Engineer: A leucine sits in a strand amid acidic and basic side chains on our target, a PRC-barrel domain-containing protein from Methanobrevibacter. The binder is an antibody Fv.

Target: MDMNDFLDMEVIDKEGQSIGKVDTVEFNEETGTINKIVIKLDKGIFSRAKETITFDQIKNIKDVVLLNIIVDMDK

Starting design: VH: QVQLVQSGAEVKKPGASVKVSCKASGYTFEYRQHHWVRQAPGQGLEWMGWIVPVFDNTNYAQKVQGRVTMTADTSTSTAYMDLRSLRSDDTAVYYCARLAYPNALDVWGQGTTVTVSS VL: DIVMTQTPLSLSVTPGQPASISCKSSQSLLHSNGKTYFYWYLQKPGQPPQLLIYEVSNRFSGVPDRFSGSGSGTDFTLKISRVEAEDVGIYYCMQLRRYSATFGQGTKVEIK

Predicted complex (target, then binder):
């Protein structure tokens, strides 16, 4: 999987809620690793809300990113 | 191609159980909510519940709570709805549907007719 | 539970004429996140339901632009600007707030 396949990928939380899409990733420059994934949340049409997800909060990645947490879409 | 294919028609007597299957293809089955919705003859749609297979996480409609069990087999990408203690008013077409972006039931199975008669 | 009430329950329309279907929820469907979890489905004769409109007013992929949705809070409307023969079937509104769905009773649309 390359970065083009990953960006804009649907993100699903532990309750199966489609919460948004992958917006960008954050590098740790010192280790050469991707530490965090930034999600553009699927909230009202005027919202630009984002959520940062650490890799330990990711259950798996296939054609979607599955989280092992529930994302509170109310806040 | 995203697809949900359901098991064939069932005829049951009151007091029996029925287990309807819903086989998914074209997507990662185990990560998404799969809903069950039924429709009695000449009636509207009635939501029964959902499962997220990978977590075995379920949510059931109150009207069928205690009589329904939703399960899944991730190795065959198949969801199951088991309805027990059948009554004549459980006669319906049973549909499965998946939840997908944008949080909608976008793909439905063809339906499974269950007839409960003495 | 949230109750969804549709009117009319039956509608007979001359081809090419407009149609309007109303749906009212027993509680506001506007979520604190600014989204409204309200949907329209069409069930054509002998078929499973198919998605028409999501989140009040957005047409699903492949849905003709003669279908439009509107409303807010508790009052929602589906309009068909020019009814065609392929639009015959039963229209359902649905809410999916808190991942517990409820459907309206359905509105049967026929050609007269």
């Amino acid at each position: 999987m390359d970065m083009n396949d990953f960006l804009d990928m649907e993100v699903i939380d532990k309750e199966g809620q489609s919460i948004g899409k992958v917006d960008t990733v954050e590098f740790n420059e010192e280790t050469g690793t991707i530490n965090k994934i930034v999600i553009k949340l699927d909230k009202g049409i005027f919202s630009r809300a984002k959520e940062t997800i650490t890799f330990d909060q990711i259950k798996n990645i296939k054609d979607v990113v599955l989280l092992n947490i529930i994302v509170d879409m109310d806040k | 191609q995203v697809q949900l294919v359901q098991s064939g028609a069932e005829v049951k007597k009151p007091g029996a159980s029925v287990k309807v299957s819903c086989k998914a293809s074209g997507y990662t089955f185990e990560y998404r909510q799969h809903h069950w919705v039924r429709q009695a003859p000449g009636q509207g749609l009635e939501w029964m519940g959902w499962i997220v297979p990978v977590f075995d996480n379920t949510n059931y409609a109150q009207k069928v709570q205690g009589r329904v069990t939703m399960t899944a087999d991730t190795s065959t990408s198949t969801a199951y709805m088991d309805l027990r203690s059948l009554r004549s008013d459980d006669t319906a077409v049973y549909y499965c549907a998946r939840l997908a972006y944008p949080n909608a039931l976008d793909v439905w199975g063809q339906g499974t007719t269950v007839t409960v008669s003495s | 539970d949230i109750v969804m009430t549709q009117t009319p329950l039956s509608l007979s329309v001359t081809p090419g004429q407009p149609a309007s279907i109303s749906c009212k929820s027993s509680q506001s469907l506007l979520h604190s996140n600014g989204k409204t979890y309200f949907y329209w489905y069409l069930q054509k004769p002998g078929q499973p339901p198919q998605l028409l409109i999501y989140e009040v007013s957005n047409r699903f992929s492949g849905v003709p632009d003669r279908f439009s949705g509107s409303g807010s809070g508790t009052d929602f409307t589906l309009k068909i600007s020019r009814v065609e023969a392929e639009d015959v079937g039963i229209y359902y509104c649905m809410q999916l707030r808190r991942y517990s769905a409820t459907f309206g009773q359905g509105t049967k649309v026929e050609i007269k």

How do they meet?

Analyst: That leucine is target L66, and heavy Y31, V54 and F55 lie against it. Salt bridges join heavy E30 to target K62, heavy R32 to target E10, and light K35 to target D42. Numbering runs sequentially along each chain. Every structure and every shift in binding here is a prediction, with no measurement behind it. Each round is compared with the reference, the best design so far.

Engineer: What does heavy N103Y do in CDR-H3?

Analyst: The modelled interaction gets weaker. The asparagine rests against target S18 and hydrogen bonds to its backbone, whereas tyrosine only grazes target Q17, S18 and D42. New packing by heavy V52 and Y101 apparently cannot make up for a short amide that reaches the backbone.

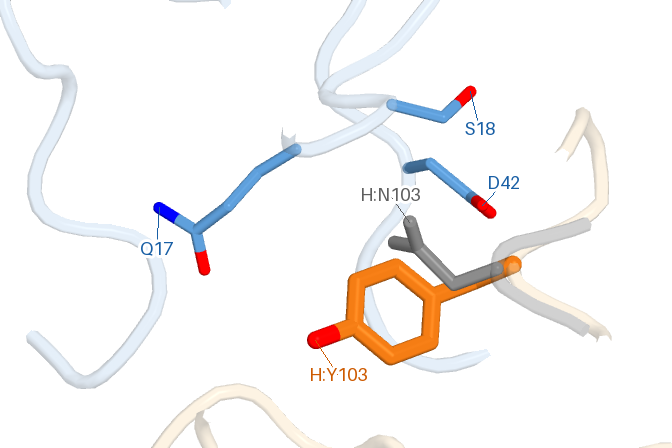
Heavy N103Y, with the old side chain gray, the new one orange and target Q17, S18 and D42 blue. Throughout, dashed lines are the polar contacts of just the one model drawn; some don't hold up in repeat predictions, and the text doesn't count them.

Engineer: And heavy N103D, at the same position?

Analyst: Predicted binding weakens here too. Aspartate keeps the hydrogen bond to target S18 but loses the packing, and the light chain gives up contacts with target K43 and G44 while gaining one with M73. That hydrogen bond alone seems insufficient, and a negative charge may be unwelcome on this acidic target.

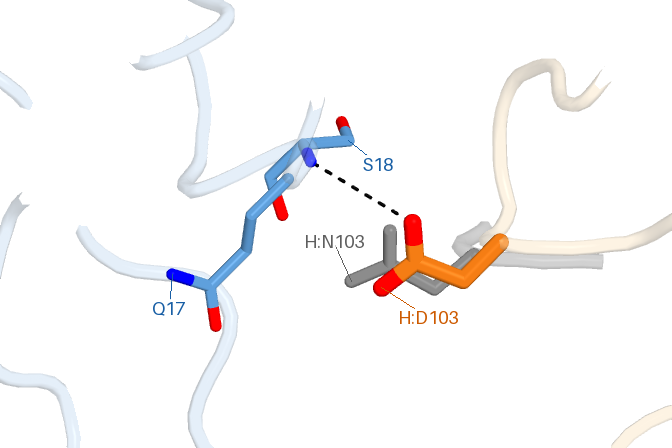
Heavy N103D beside target Q17 and S18.

Engineer: How does heavy Y101W fare in that loop?

Analyst: The modelled interaction is about the same, so tyrosine stays. Both residues lie against target E10 and K21 and bond to E10 through their own backbone. The larger ring also reaches target G20 and D42, without evident benefit.

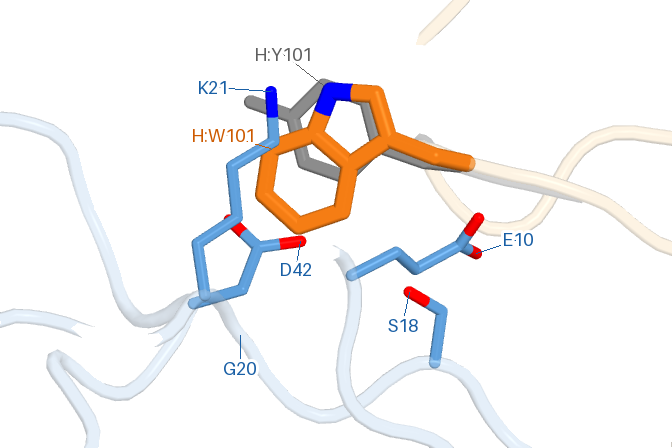
Heavy Y101W with target E10, S18, G20, K21 and D42.

Engineer: What about light S32R, in CDR-L1?

Analyst: It leaves predicted binding essentially level. Serine hydrogen bonds to both the side chain and backbone of target D74, while arginine just brushes that residue and forms no salt bridge. The contacts don't explain why losing those bonds costs so little. The starting design remains the reference.

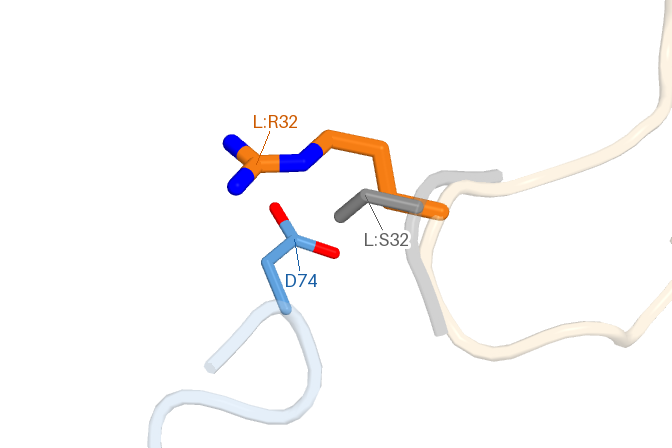
Light S32R next to target D74.

Engineer: One residue along, what happens with light N33H?

Analyst: The modelled interaction gets stronger, and this becomes the reference. Asparagine lies against target K43 and shares a backbone hydrogen bond with target G44. Histidine loses that bond in this model but keeps the K43 contact, adds packing against target M73, and hydrogen bonds to the M73 backbone and to target D74. A ring that offers both a flat surface and polar nitrogens probably suits this mixed patch.

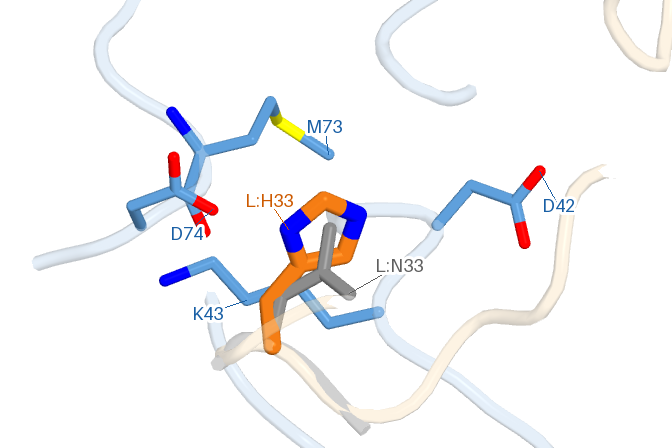
Light N33H among target D42, K43, M73 and D74.

Engineer: What comes of heavy R32Y, in CDR-H1?

Analyst: A weaker modelled interaction. Arginine both covers target I12 and forms a salt bridge with target E10, and tyrosine keeps only the I12 contact. Heavy T28 also loses its backbone hydrogen bond to target D63. The missing charge pair is the likely cause.

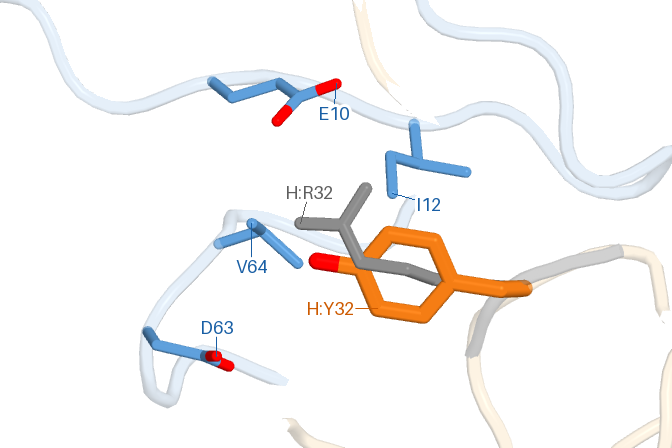
Heavy R32Y with target E10, I12, D63 and V64.

Engineer: Where does light Y99N, in CDR-L3, leave things?

Analyst: Predicted binding holds steady, and the change is not kept. In the reference, tyrosine leans on target Q17 and hydrogen bonds to it. Asparagine gives up the packing but bonds to both target E15 and Q17, which looks like an even trade.

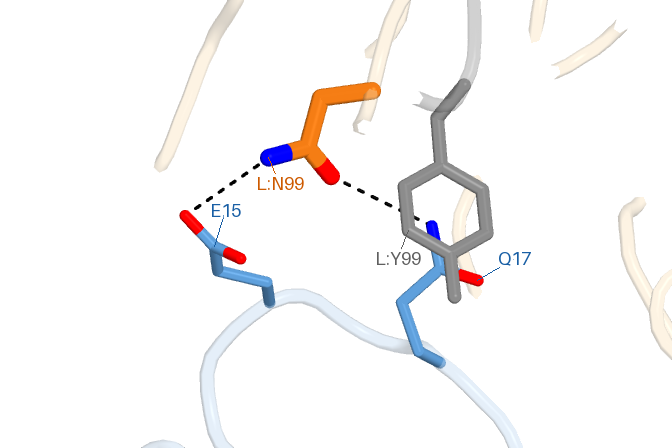
Light Y99N near target E15 and Q17.

Engineer: And the round with heavy P102N, in CDR-H3?

Analyst: That weakens the modelled interaction. Proline only skims target D42, and asparagine finds no stable contact, but neighbouring heavy N103 loses its packing against target S18. Proline restricts the backbone, so it may help by holding the loop in shape.

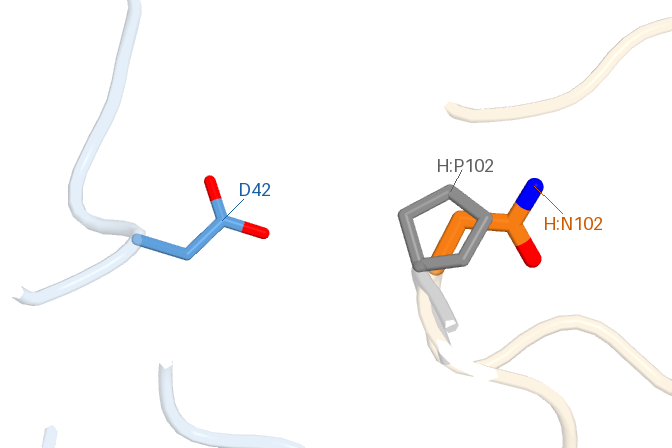
Heavy P102N and target D42.

Engineer: Back in CDR-L1, what does light S32N give?

Analyst: No appreciable difference in predicted binding, so serine stays. Its hydrogen bond to target D74 gives way to one from asparagine to the D74 backbone. Light H33 loses its own bond to D74, while light K35 gains one to the backbone of target D42. These shifts may roughly cancel.

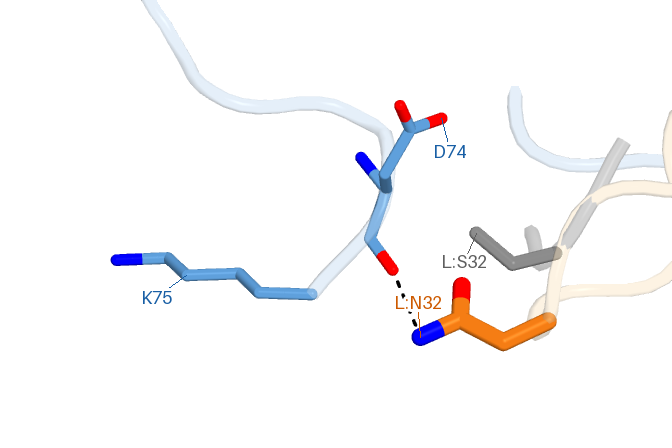
Light S32N beside target D74 and K75.

Engineer: How about heavy R32M?

Analyst: The modelled interaction gets much weaker. Methionine, like tyrosine, preserves the contact with target I12 but cannot form the salt bridge to target E10, and light H33 also loses a hydrogen bond to target D74. Both replacements suggest that the positive charge matters here, though that alone doesn't explain why methionine costs more.

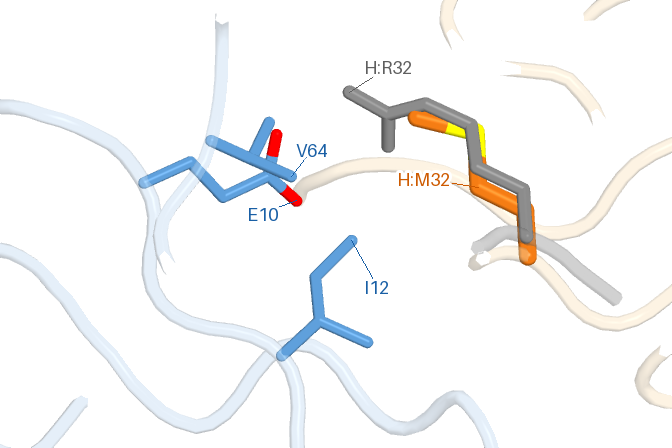
Heavy R32M with target E10, I12 and V64.

Engineer: What is the result of heavy Y31D, next door?

Analyst: Predicted binding strengthens, and the change joins light N33H in the reference. Aspartate keeps the hydrogen bond to target N60 and the contacts with target V64 and L66, but no longer lies against target K62. Heavy T28 takes up that contact, heavy F55 settles against target N68, and light S32 adds a backbone bond to target D74. The smaller residue may let its neighbours fit more closely, enough to outweigh having the like charge of target D63 nearby.

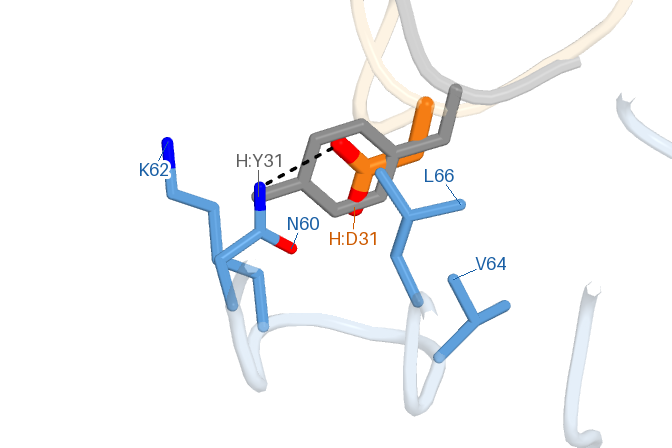
Heavy Y31D among target N60, K62, V64 and L66.

Engineer: In CDR-H2, what follows from heavy F55V?

Analyst: The modelled interaction becomes far weaker. Phenylalanine spans target K14, K59, L66 and N68, while with valine the antibody cannot be placed reliably, so there are no new contacts to interpret. Presumably valine is too short to cover the leucine and the hydrocarbon stems of the lysines.

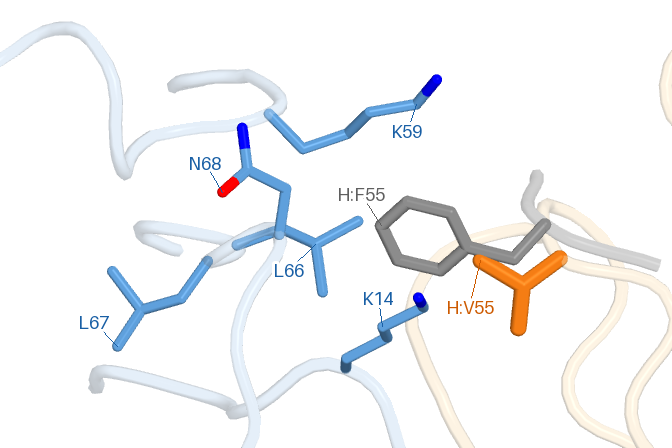
Heavy F55V with target K14, K59, L66, L67 and N68.

Engineer: What does heavy E30W do in CDR-H1?

Analyst: It weakens predicted binding sharply. Tryptophan gains packing against target N60 and L66 but forfeits the salt bridge to target K62. Heavy T28 also loses its contact with K62 and its backbone bond to target D63, and heavy D31 its bond to N60. The bulky ring appears to unsettle a whole polar network.

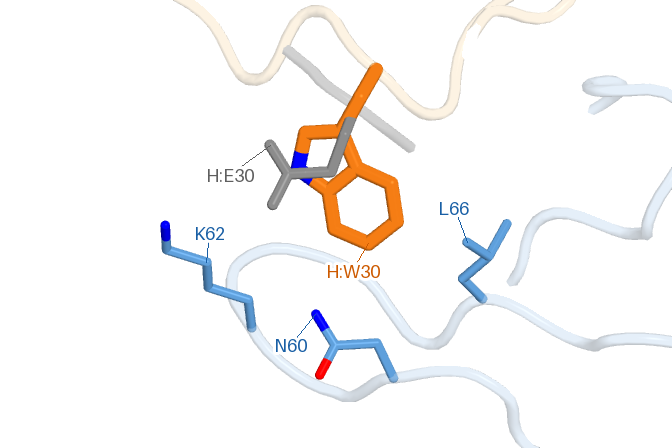
Heavy E30W near target N60, K62 and L66.

Engineer: And heavy E30F?

Analyst: Again the modelled interaction is much weaker. Phenylalanine rests against target N60, the salt bridge is gone, and heavy T28 and D31 lose the same contacts. Since both aromatics remove charge and add bulk, these rounds cannot separate the two effects.

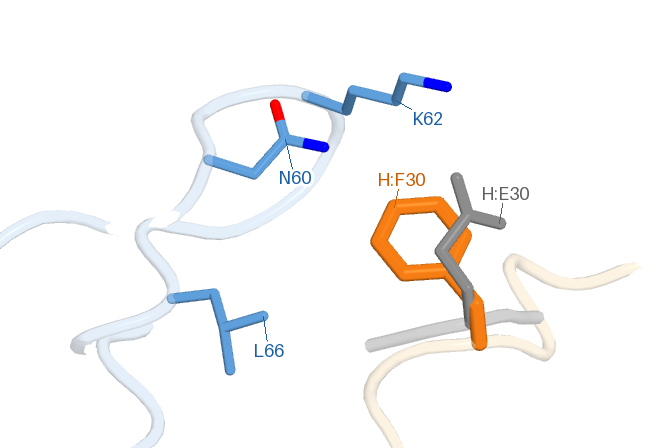
Heavy E30F near target N60, K62 and L66.

Engineer: How does light H31Q, in CDR-L1, turn out?

Analyst: The modelled interaction grows stronger, making this the reference. Histidine by now makes only glancing contact with target D74, and glutamine does likewise, so the contacts at this position don't explain the gain.

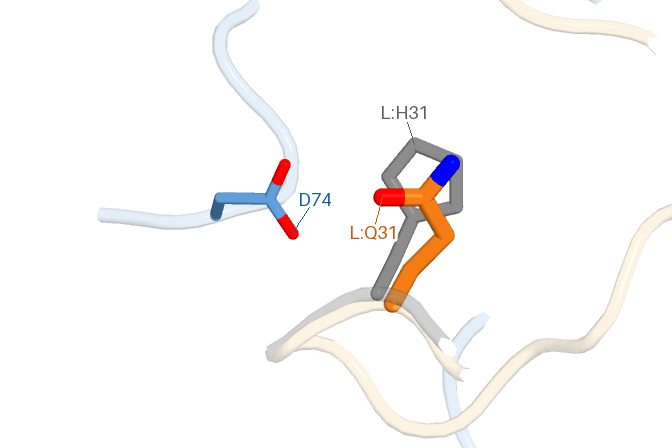
Light H31Q next to target D74.

Engineer: Which design is best overall?

Analyst: The one carrying heavy Y31D and light H31Q/N33H. Its predicted binding is far stronger than that of the start, and its interface is modelled with confidence.

Final design: VH: QVQLVQSGAEVKKPGASVKVSCKASGYTFEDRQHHWVRQAPGQGLEWMGWIVPVFDNTNYAQKVQGRVTMTADTSTSTAYMDLRSLRSDDTAVYYCARLAYPNALDVWGQGTTVTVSS VL: DIVMTQTPLSLSVTPGQPASISCKSSQSLLQSHGKTYFYWYLQKPGQPPQLLIYEVSNRFSGVPDRFSGSGSGTDFTLKISRVEAEDVGIYYCMQLRRYSATFGQGTKVEIK

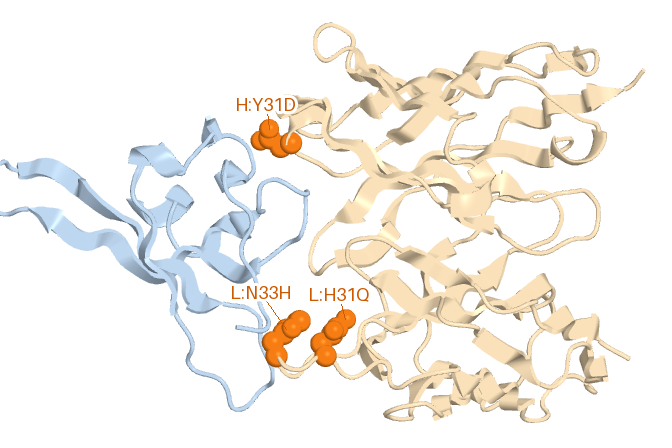
The whole final complex, with the target pale blue, the binder pale orange and the side chains that differ from the start as orange spheres.

Engineer: So what does this target want from a binder?

Analyst: The predictions favor a large aromatic at heavy 55, over target L66, together with matched charges: an acid at heavy 30 for target K62 and arginine at heavy 32 for target E10. At heavy 31 they prefer aspartate to tyrosine, a small polar side chain that still bonds to target N60. In CDR-H3 they favor proline at heavy 102 and a neutral amide at heavy 103, against target S18.

On the light chain they favor histidine at 33, facing target K43, M73 and D74, and glutamine at 31 for reasons that remain unclear. The final model also pairs light K35 with target D42 and light R98 with target D13 and E15, though no round tests either. Heavy 101, light 32 and light 99 tolerate the replacements tried.

The changes to avoid, by these predictions, are trading either heavy-chain salt bridge for uncharged bulk, shrinking heavy F55, replacing the CDR-H3 proline, and putting a ring or an acid at heavy 103.